Mutations in a minibinder against an Actinomadura lipoprotein

A leucine set among the charged and polar side chains of a helix marked the binding site on the target, a lipoprotein from Actinomadura, or possibly one domain of it. Every structure and outcome here was computed rather than measured.

Target sequence: MTRPRALAGILSILLTSALGAGCGGAQDKAVEDAADRARDAATELKQTIGLRLSRSPDHRSAYDGLLAGLPRYTPQRGGLLLRSDLAADQAWFDITVVKTATASGGFSHETRTVRLCAHITVRFPAGQRPASSMTDLNCPGDLAKTDPQLGTIDKVVRLGS

Starting binder: SYTYYLFVEEDGGISIEEELSEEEAKKKIEELKKYKNFKIKESSSGNLAFVEFIDENGEERIYNFLREPSEEDKQQ

Computed backbone of the complex, before any changes:
Amino acid sequence: MTRPRALAGILSILLTSALGAGCGGAQDKAVEDAADRARDAATELKQTIGLRLSRSPDHRSAYDGLLAGLPRYTPQRGGLLLRSDLAADQAWFDITVVKTATASGGFSHETRTVRLCAHITVRFPAGQRPASSMTDLNCPGDLAKTDPQLGTIDKVVRLGS
Amino acid sequence: SYTYYLFVEEDGGISIEEELSEEEAKKKIEELKKYKNFKIKESSSGNLAFVEFIDENGEERIYNFLREPSEEDKQQ
């Protein structure tokens, strides 16, 4: 009789819709979650750098201490710090962050890896408290494509998006 | 125990930094919970908390609470 076929048809439509939405949604959610983790980690690094430099009267000593503690990026190991410098009125740091996230949707699990690159500046204005800022940095060359620890970069993400 | 550092972001990228004891930070967060749309999350390390709320002027605010082990804990 037709009842089992009618129920199978309804179930097939619902299962197809759930599978389609779940597969596409899982990939986008994994990217979004990884991007949020990358932005949070970049912000934590900005605030840590800012704290160290703002609370030390000896900017050279504080800067040298930061360099000793920050993992320098190499193509062999990865890392956080691309380059930096200290001047009389400011310090700046080019950083890179790689994060993964896994999301589920319907019947699929998706893992995505993202990279974020940022420029952190700490300024030392005369007679004022030090101030920090962070702006987008383009990820050069192979940084946009791969990480030696996490493999292929699925997307390069920005601070605001 | 931890020492906390409060960062308040302003237009133009200027941060305001304030040192708080763990008790002062907890009290500050409890005060912020009274605002509309209060949300809190932590970074993956747990050392940075992001607090969002709508202030009394209707403006969205984001506070960061960075923590480090207190000097007493470092000396043990």

The starting binder laid its strands against the helix, with Tyr5 on target Leu51 and Arg55, and Phe7 and Leu66 on target Gln47. Binder glutamates paired with the target's Lys46, Arg52, Arg55 and Arg129. All mutations were made in the binder.

1. Once E9V+E18R+E68K was in the sequence, predicted affinity was far lower than at the start. Binder Glu9 in strand 1 and Glu68 in strand 5 had formed salt bridges with target Lys46 and Arg52, while Glu18 had grazed target Arg129. No reliable pose emerged, perhaps because positive charge now faced basic residues.

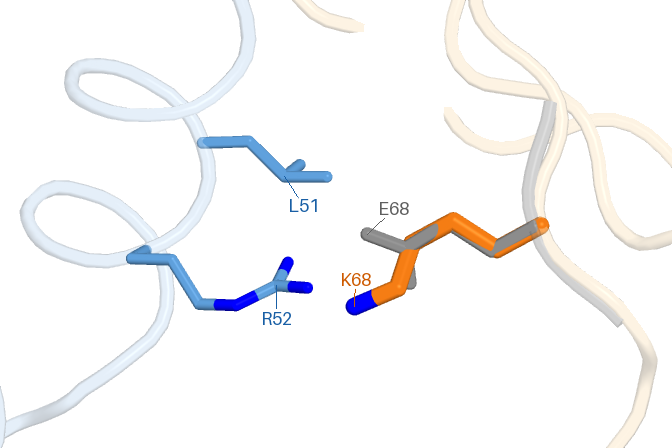
E68K laid onto the earlier pose near target Leu51 and Arg52, with the old side chain gray, the new one orange and target residues blue. The close-ups each come from a single predicted structure, whose polar contacts are dashed; only those that persist from model to model count as bonds in the text.

2. With E17D in place, modelled binding was stronger than for the starting design. In strand 2, Glu17 had rested on target Leu51 and paired with Arg55 and Arg129. The shorter aspartate kept the Arg55 bridge and hydrogen-bonded to target Ser54. Binder Ser15 gained hydrogen bonds to target Lys46 and, backbone to backbone, Ser132, suggesting a better-seated strand. This mutant became the running best.

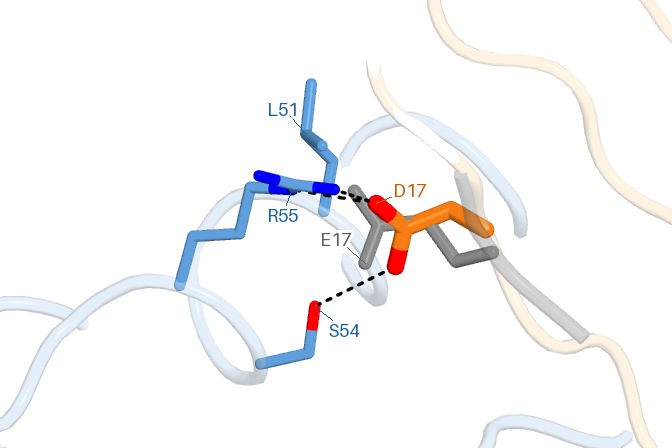
E17D with target Leu51, Ser54 and Arg55, the old binder laid onto the new pose.

3. After E9L+E19R+K41Y, the binder was predicted to bind far more loosely. The replaced residues, in strands 1, 2 and 3, had formed salt bridges with target Lys46, Arg55 and Asp40, respectively. Losing those pairings together may explain why the mutant could not be placed with confidence.

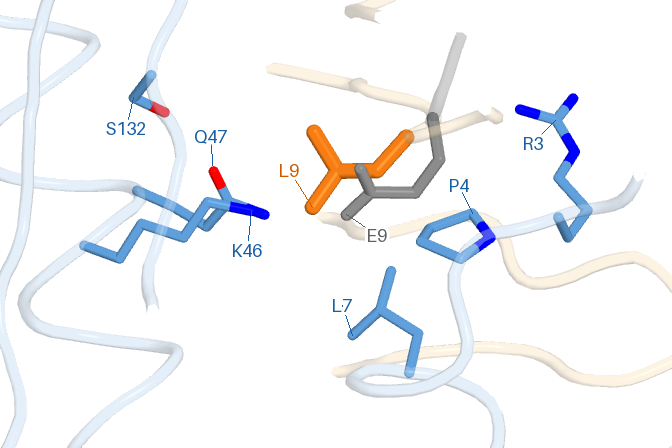
E9L laid onto the earlier pose, with target residues including Lys46, Gln47 and Ser132.

4. Once F7N+R61F+E68D was introduced, computed affinity fell steeply. Binder Phe7 in strand 1 had lain against target Gln47, Glu68 had paired with target Arg52, and Arg61 in strand 5 had lacked a lasting contact. The new pose was uncertain, so loss of the ring and shortening of the acid were only possible causes.

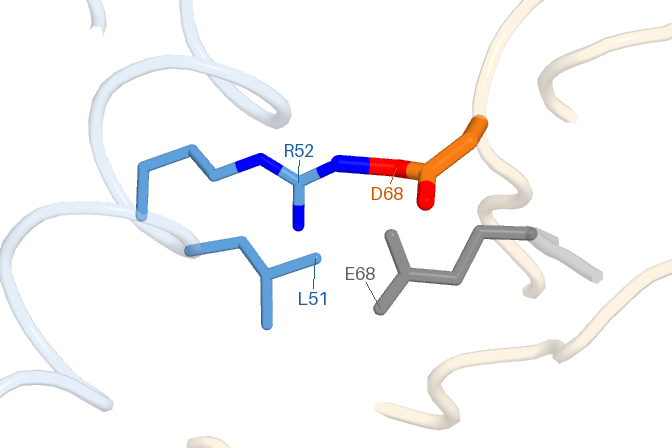
E68D beside target Leu51 and Arg52.

5. With I14M in place, predicted binding was far weaker than for the running best. Binder Ile14 in strand 2 had rested on target Ala131. The longer, more flexible methionine gave no dependable pose, leaving no new contacts to explain the drop.

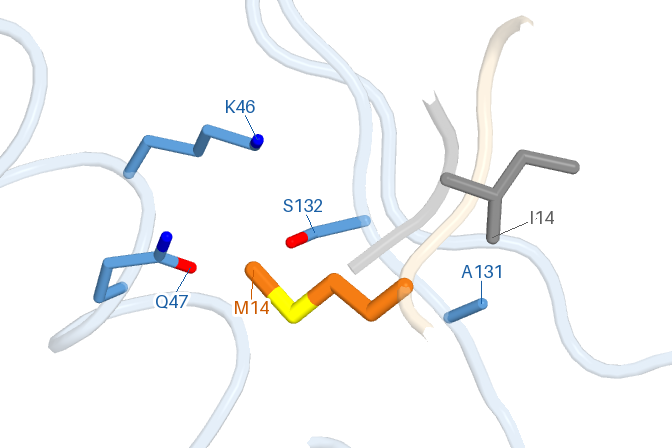
I14M laid onto the earlier pose near target Lys46, Gln47, Ala131 and Ser132.

6. After I16F, the binder was expected to bind much more loosely. Binder Ile16, also in strand 2, had touched target Ala131, whereas phenylalanine found no stable partner and the pose moved. The larger ring apparently did not fit in this sequence context.

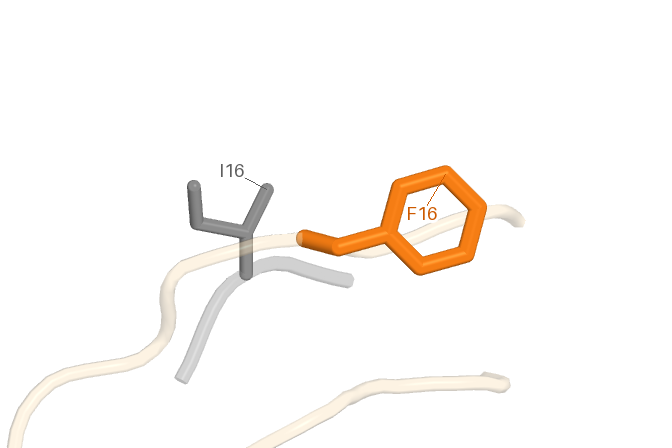
I16F with the old binder laid onto the new pose and no target residue near enough to draw.

7. Once S43T was in the sequence, predicted affinity was far lower. This loop residue kept its hydrogen bond to target Glu44 and added contact with Asp40, but the binder shifted. Its Phe7 reached target Leu51 and its Glu9 bonded to target Gln47 and Ser132, while the Ser15 and Asp17 hydrogen bonds gained in mutant 2 disappeared. The extra methyl group may have forced a poor trade.

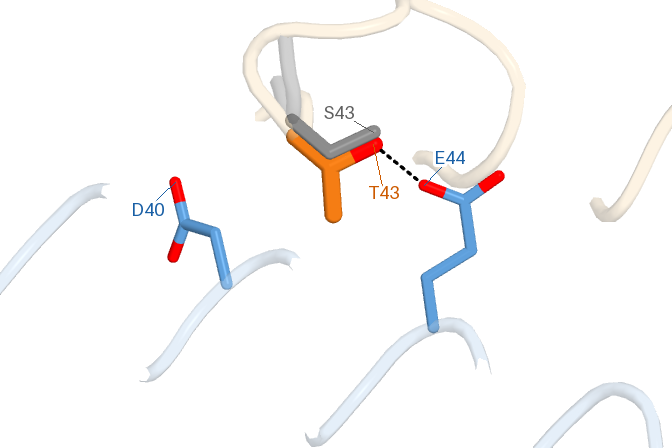
S43T beside target Asp40 and Glu44.

8. With E18R+R61K+N64S in place, modelled binding was much weaker than for the running best. In strand 5, Ser64 preserved the asparagine's hydrogen bond to target Gln47, and position 61 stayed out of contact. Position 18 stopped brushing target Arg55, and binder Asp17 lost its bond to target Ser54. These modest changes did not explain so large a drop.

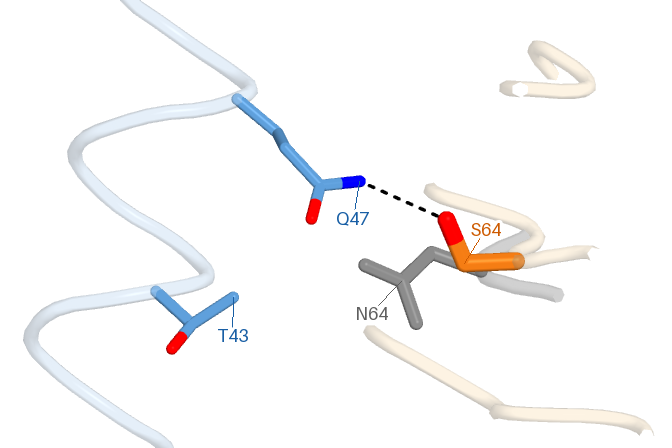
N64S beside target Thr43 and Gln47.

9. After E9D+L48D+E52D, the binder was predicted to hold far more loosely. In strand 4, Leu48 had covered target Thr43 and Glu44, while Glu52 had made no persistent contact. No trustworthy pose remained. An acid facing target Glu44 could have been repelled, and binder Asp9 may have fallen short of target Lys46.

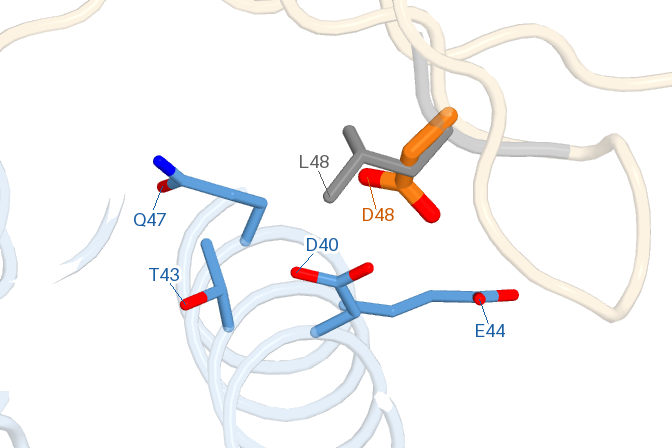
L48D laid onto the earlier pose near target Asp40, Thr43, Glu44 and Gln47.

10. Once I14M+I16F+F50Q was in the sequence, predicted affinity was higher. The pose shifted, and both strand 2 positions left target Ala131. Binder Met14 lay against target Gln47 and paired backbones with Ser132, while Phe16 covered target Leu51, Ser54 and Arg55 and bonded through its backbone to Arg129. In strand 4, Gln50 gave up the phenylalanine's contacts with target Asp40 and Thr43. The hydrogen bonds gained in mutant 2 were lost, but binder Phe7 reached target Leu51, and binder Glu10 and Ser15 engaged target Arg129. Since I14M and I16F had each fared badly alone, the gain seemed to depend on the combination, although F50Q was never tried separately. This mutant, still carrying E17D, became the running best.

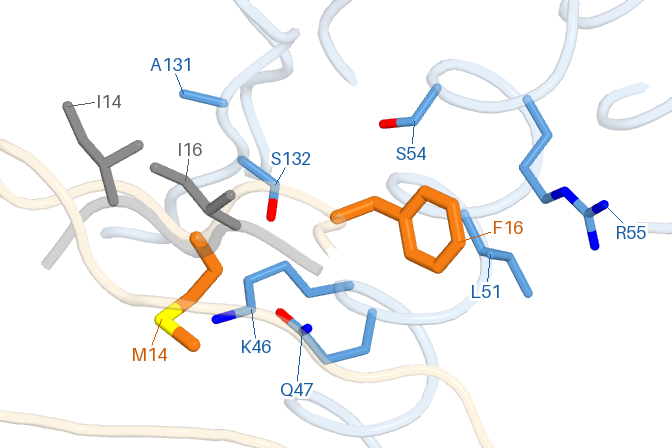
I16F and I14M with target Lys46, Gln47, Leu51, Ser54, Arg55, Ala131 and Ser132.

11. With F7L in place, computed binding was weaker than for the running best. Binder Phe7 had spread over target Gln47, Gly50 and Leu51, but leucine only skimmed Gln47 and Leu51. The ring probably filled the space over the glycine better. New contacts from binder Asn64 to target Gln47 and binder Leu66 to target Thr48 did not make up the loss.

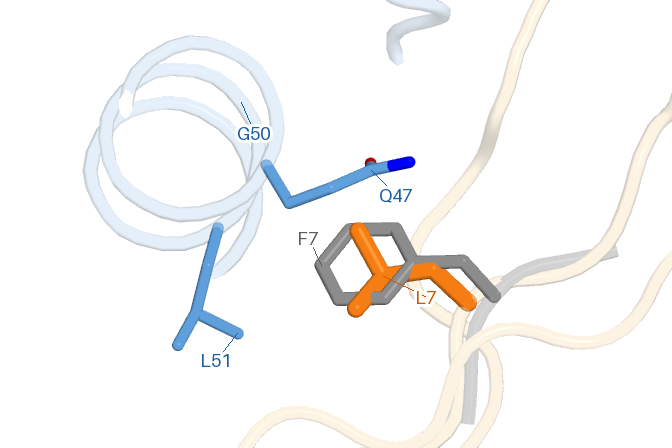
F7L beside target Gln47, Gly50 and Leu51.

12. After N47Q, the binder was expected to bind far more loosely. Its loop residue Asn47 had only grazed target Glu44, yet the longer amide left the pose unresolved. The contacts offered no explanation.

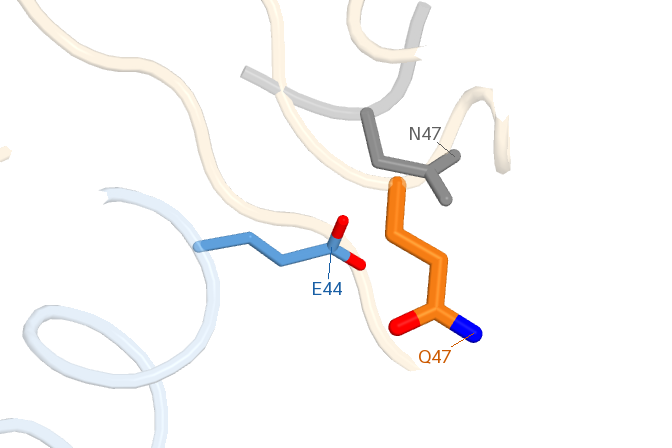
N47Q beside target Glu44.

13. Once L48F was introduced, predicted affinity was lower. Binder Leu48 had sat on target Thr43 and Gln47. Phenylalanine kept those contacts and added Glu44, and binder Leu66 reached target Thr48. More contact did not help, possibly because the ring was too bulky for this polar stretch of helix.

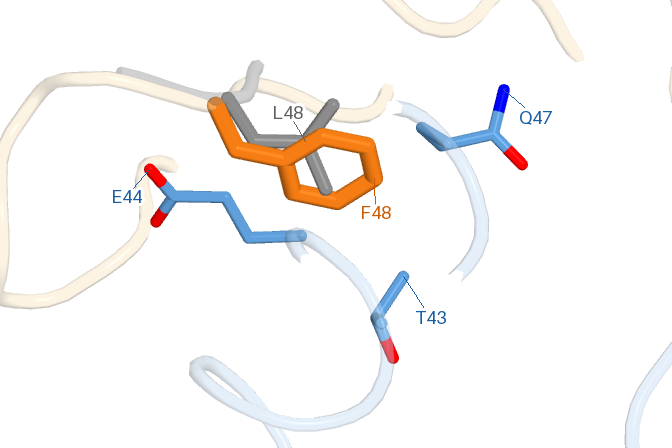
L48F beside target Thr43, Glu44 and Gln47.

14. With M14E+D17E+S43D in place, modelled binding was far weaker than for the running best. Binder Glu14 kept the backbone bonds to target Ser132, bridged to Lys46 and swapped packing against Gln47 for a hydrogen bond. Position 17 still paired with target Arg129, but binder Glu10 no longer did. Binder Asp43 remained against target Asp40 and lay near Glu44, so repulsion was a plausible contributor.

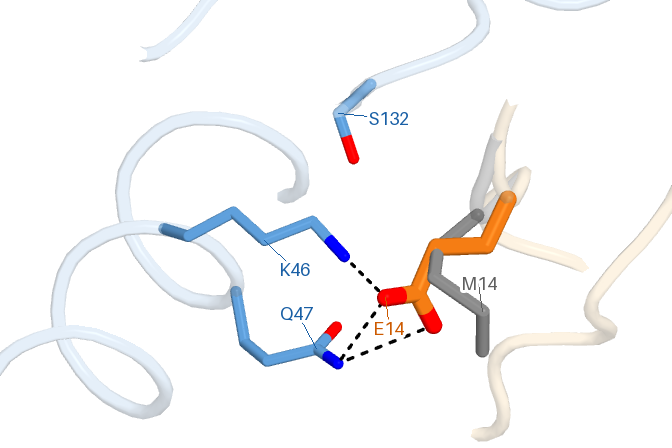
M14E beside target Lys46, Gln47 and Ser132.

15. After E19K, the binder was predicted to bind much more loosely. Its Glu19 in strand 2 had formed a salt bridge with target Arg55, and the mutant had no reliable placement. Lysine presumably turned attraction into repulsion, as arginine may have done in mutant 3.

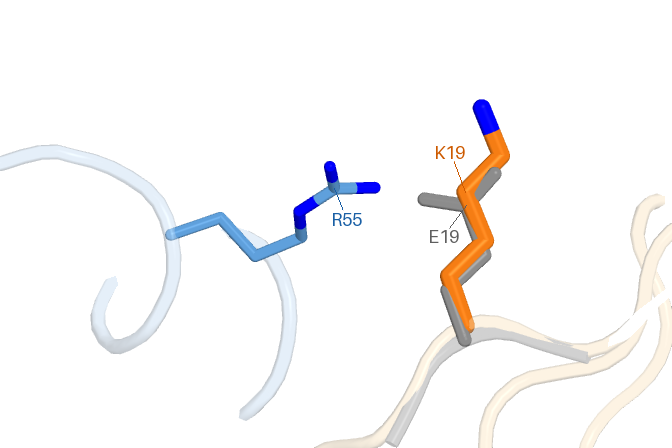
E19K laid onto the earlier pose near target Arg55.

16. Once N47H was in the sequence, computed affinity was far lower. Histidine brushed target Glu44 much as asparagine had, so the contacts did not account for the result. Together with N47Q, it suggested that binder Asn47 helped shape its loop, as asparagines often do.

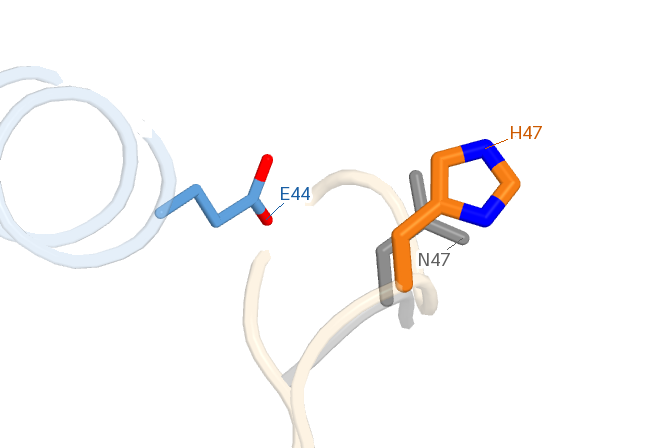
N47H beside target Glu44.

The best design overall was mutant 10, carrying I14M+I16F+E17D+F50Q. It was predicted to bind far better than the start, with a confidently modelled interface.

Final binder: SYTYYLFVEEDGGMSFDEELSEEEAKKKIEELKKYKNFKIKESSSGNLAQVEFIDENGEERIYNFLREPSEEDKQQ

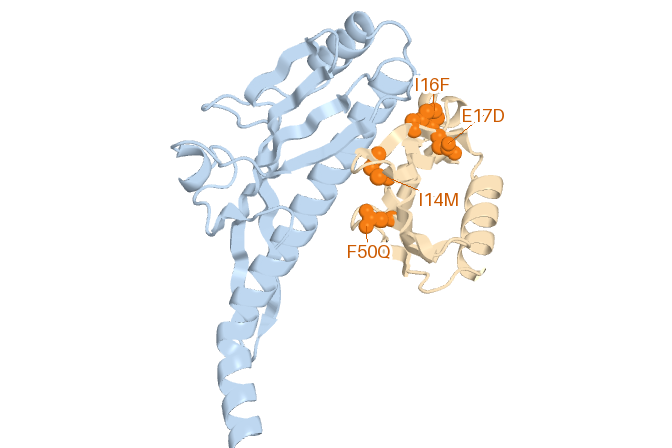
The final complex, with the target pale blue, the binder pale orange and side chains that differ from the start as orange spheres.

For this target, the predictions favored hydrophobic cover along the helix from Thr43 to Arg55. The binder supplied it with aromatic Tyr5, Phe7 and Phe16 around target Leu51, and aliphatic Met14, Leu48 and Leu66 around target Gln47. Its strand 2 backbone also bonded to target Ser132 and Arg129. Binder Met14 and Phe16 were favored only when introduced together and alongside Gln50.

Around that core, the favored design matched charges: binder Glu10 and Asp17 with target Arg129, Glu19 with target Arg55, Glu68 with target Arg52, and Lys41 with target Asp40. The predictions also favored keeping Ser43 and Asn47 in the binder loop facing target Asp40 and Glu44. They argued against a positive charge at binder position 19, loss of the ring at 7 and a ring at 48. Less certainly, because other mutations came with them, they disfavored acids at binder positions 43 and 48, beside the target's own acids.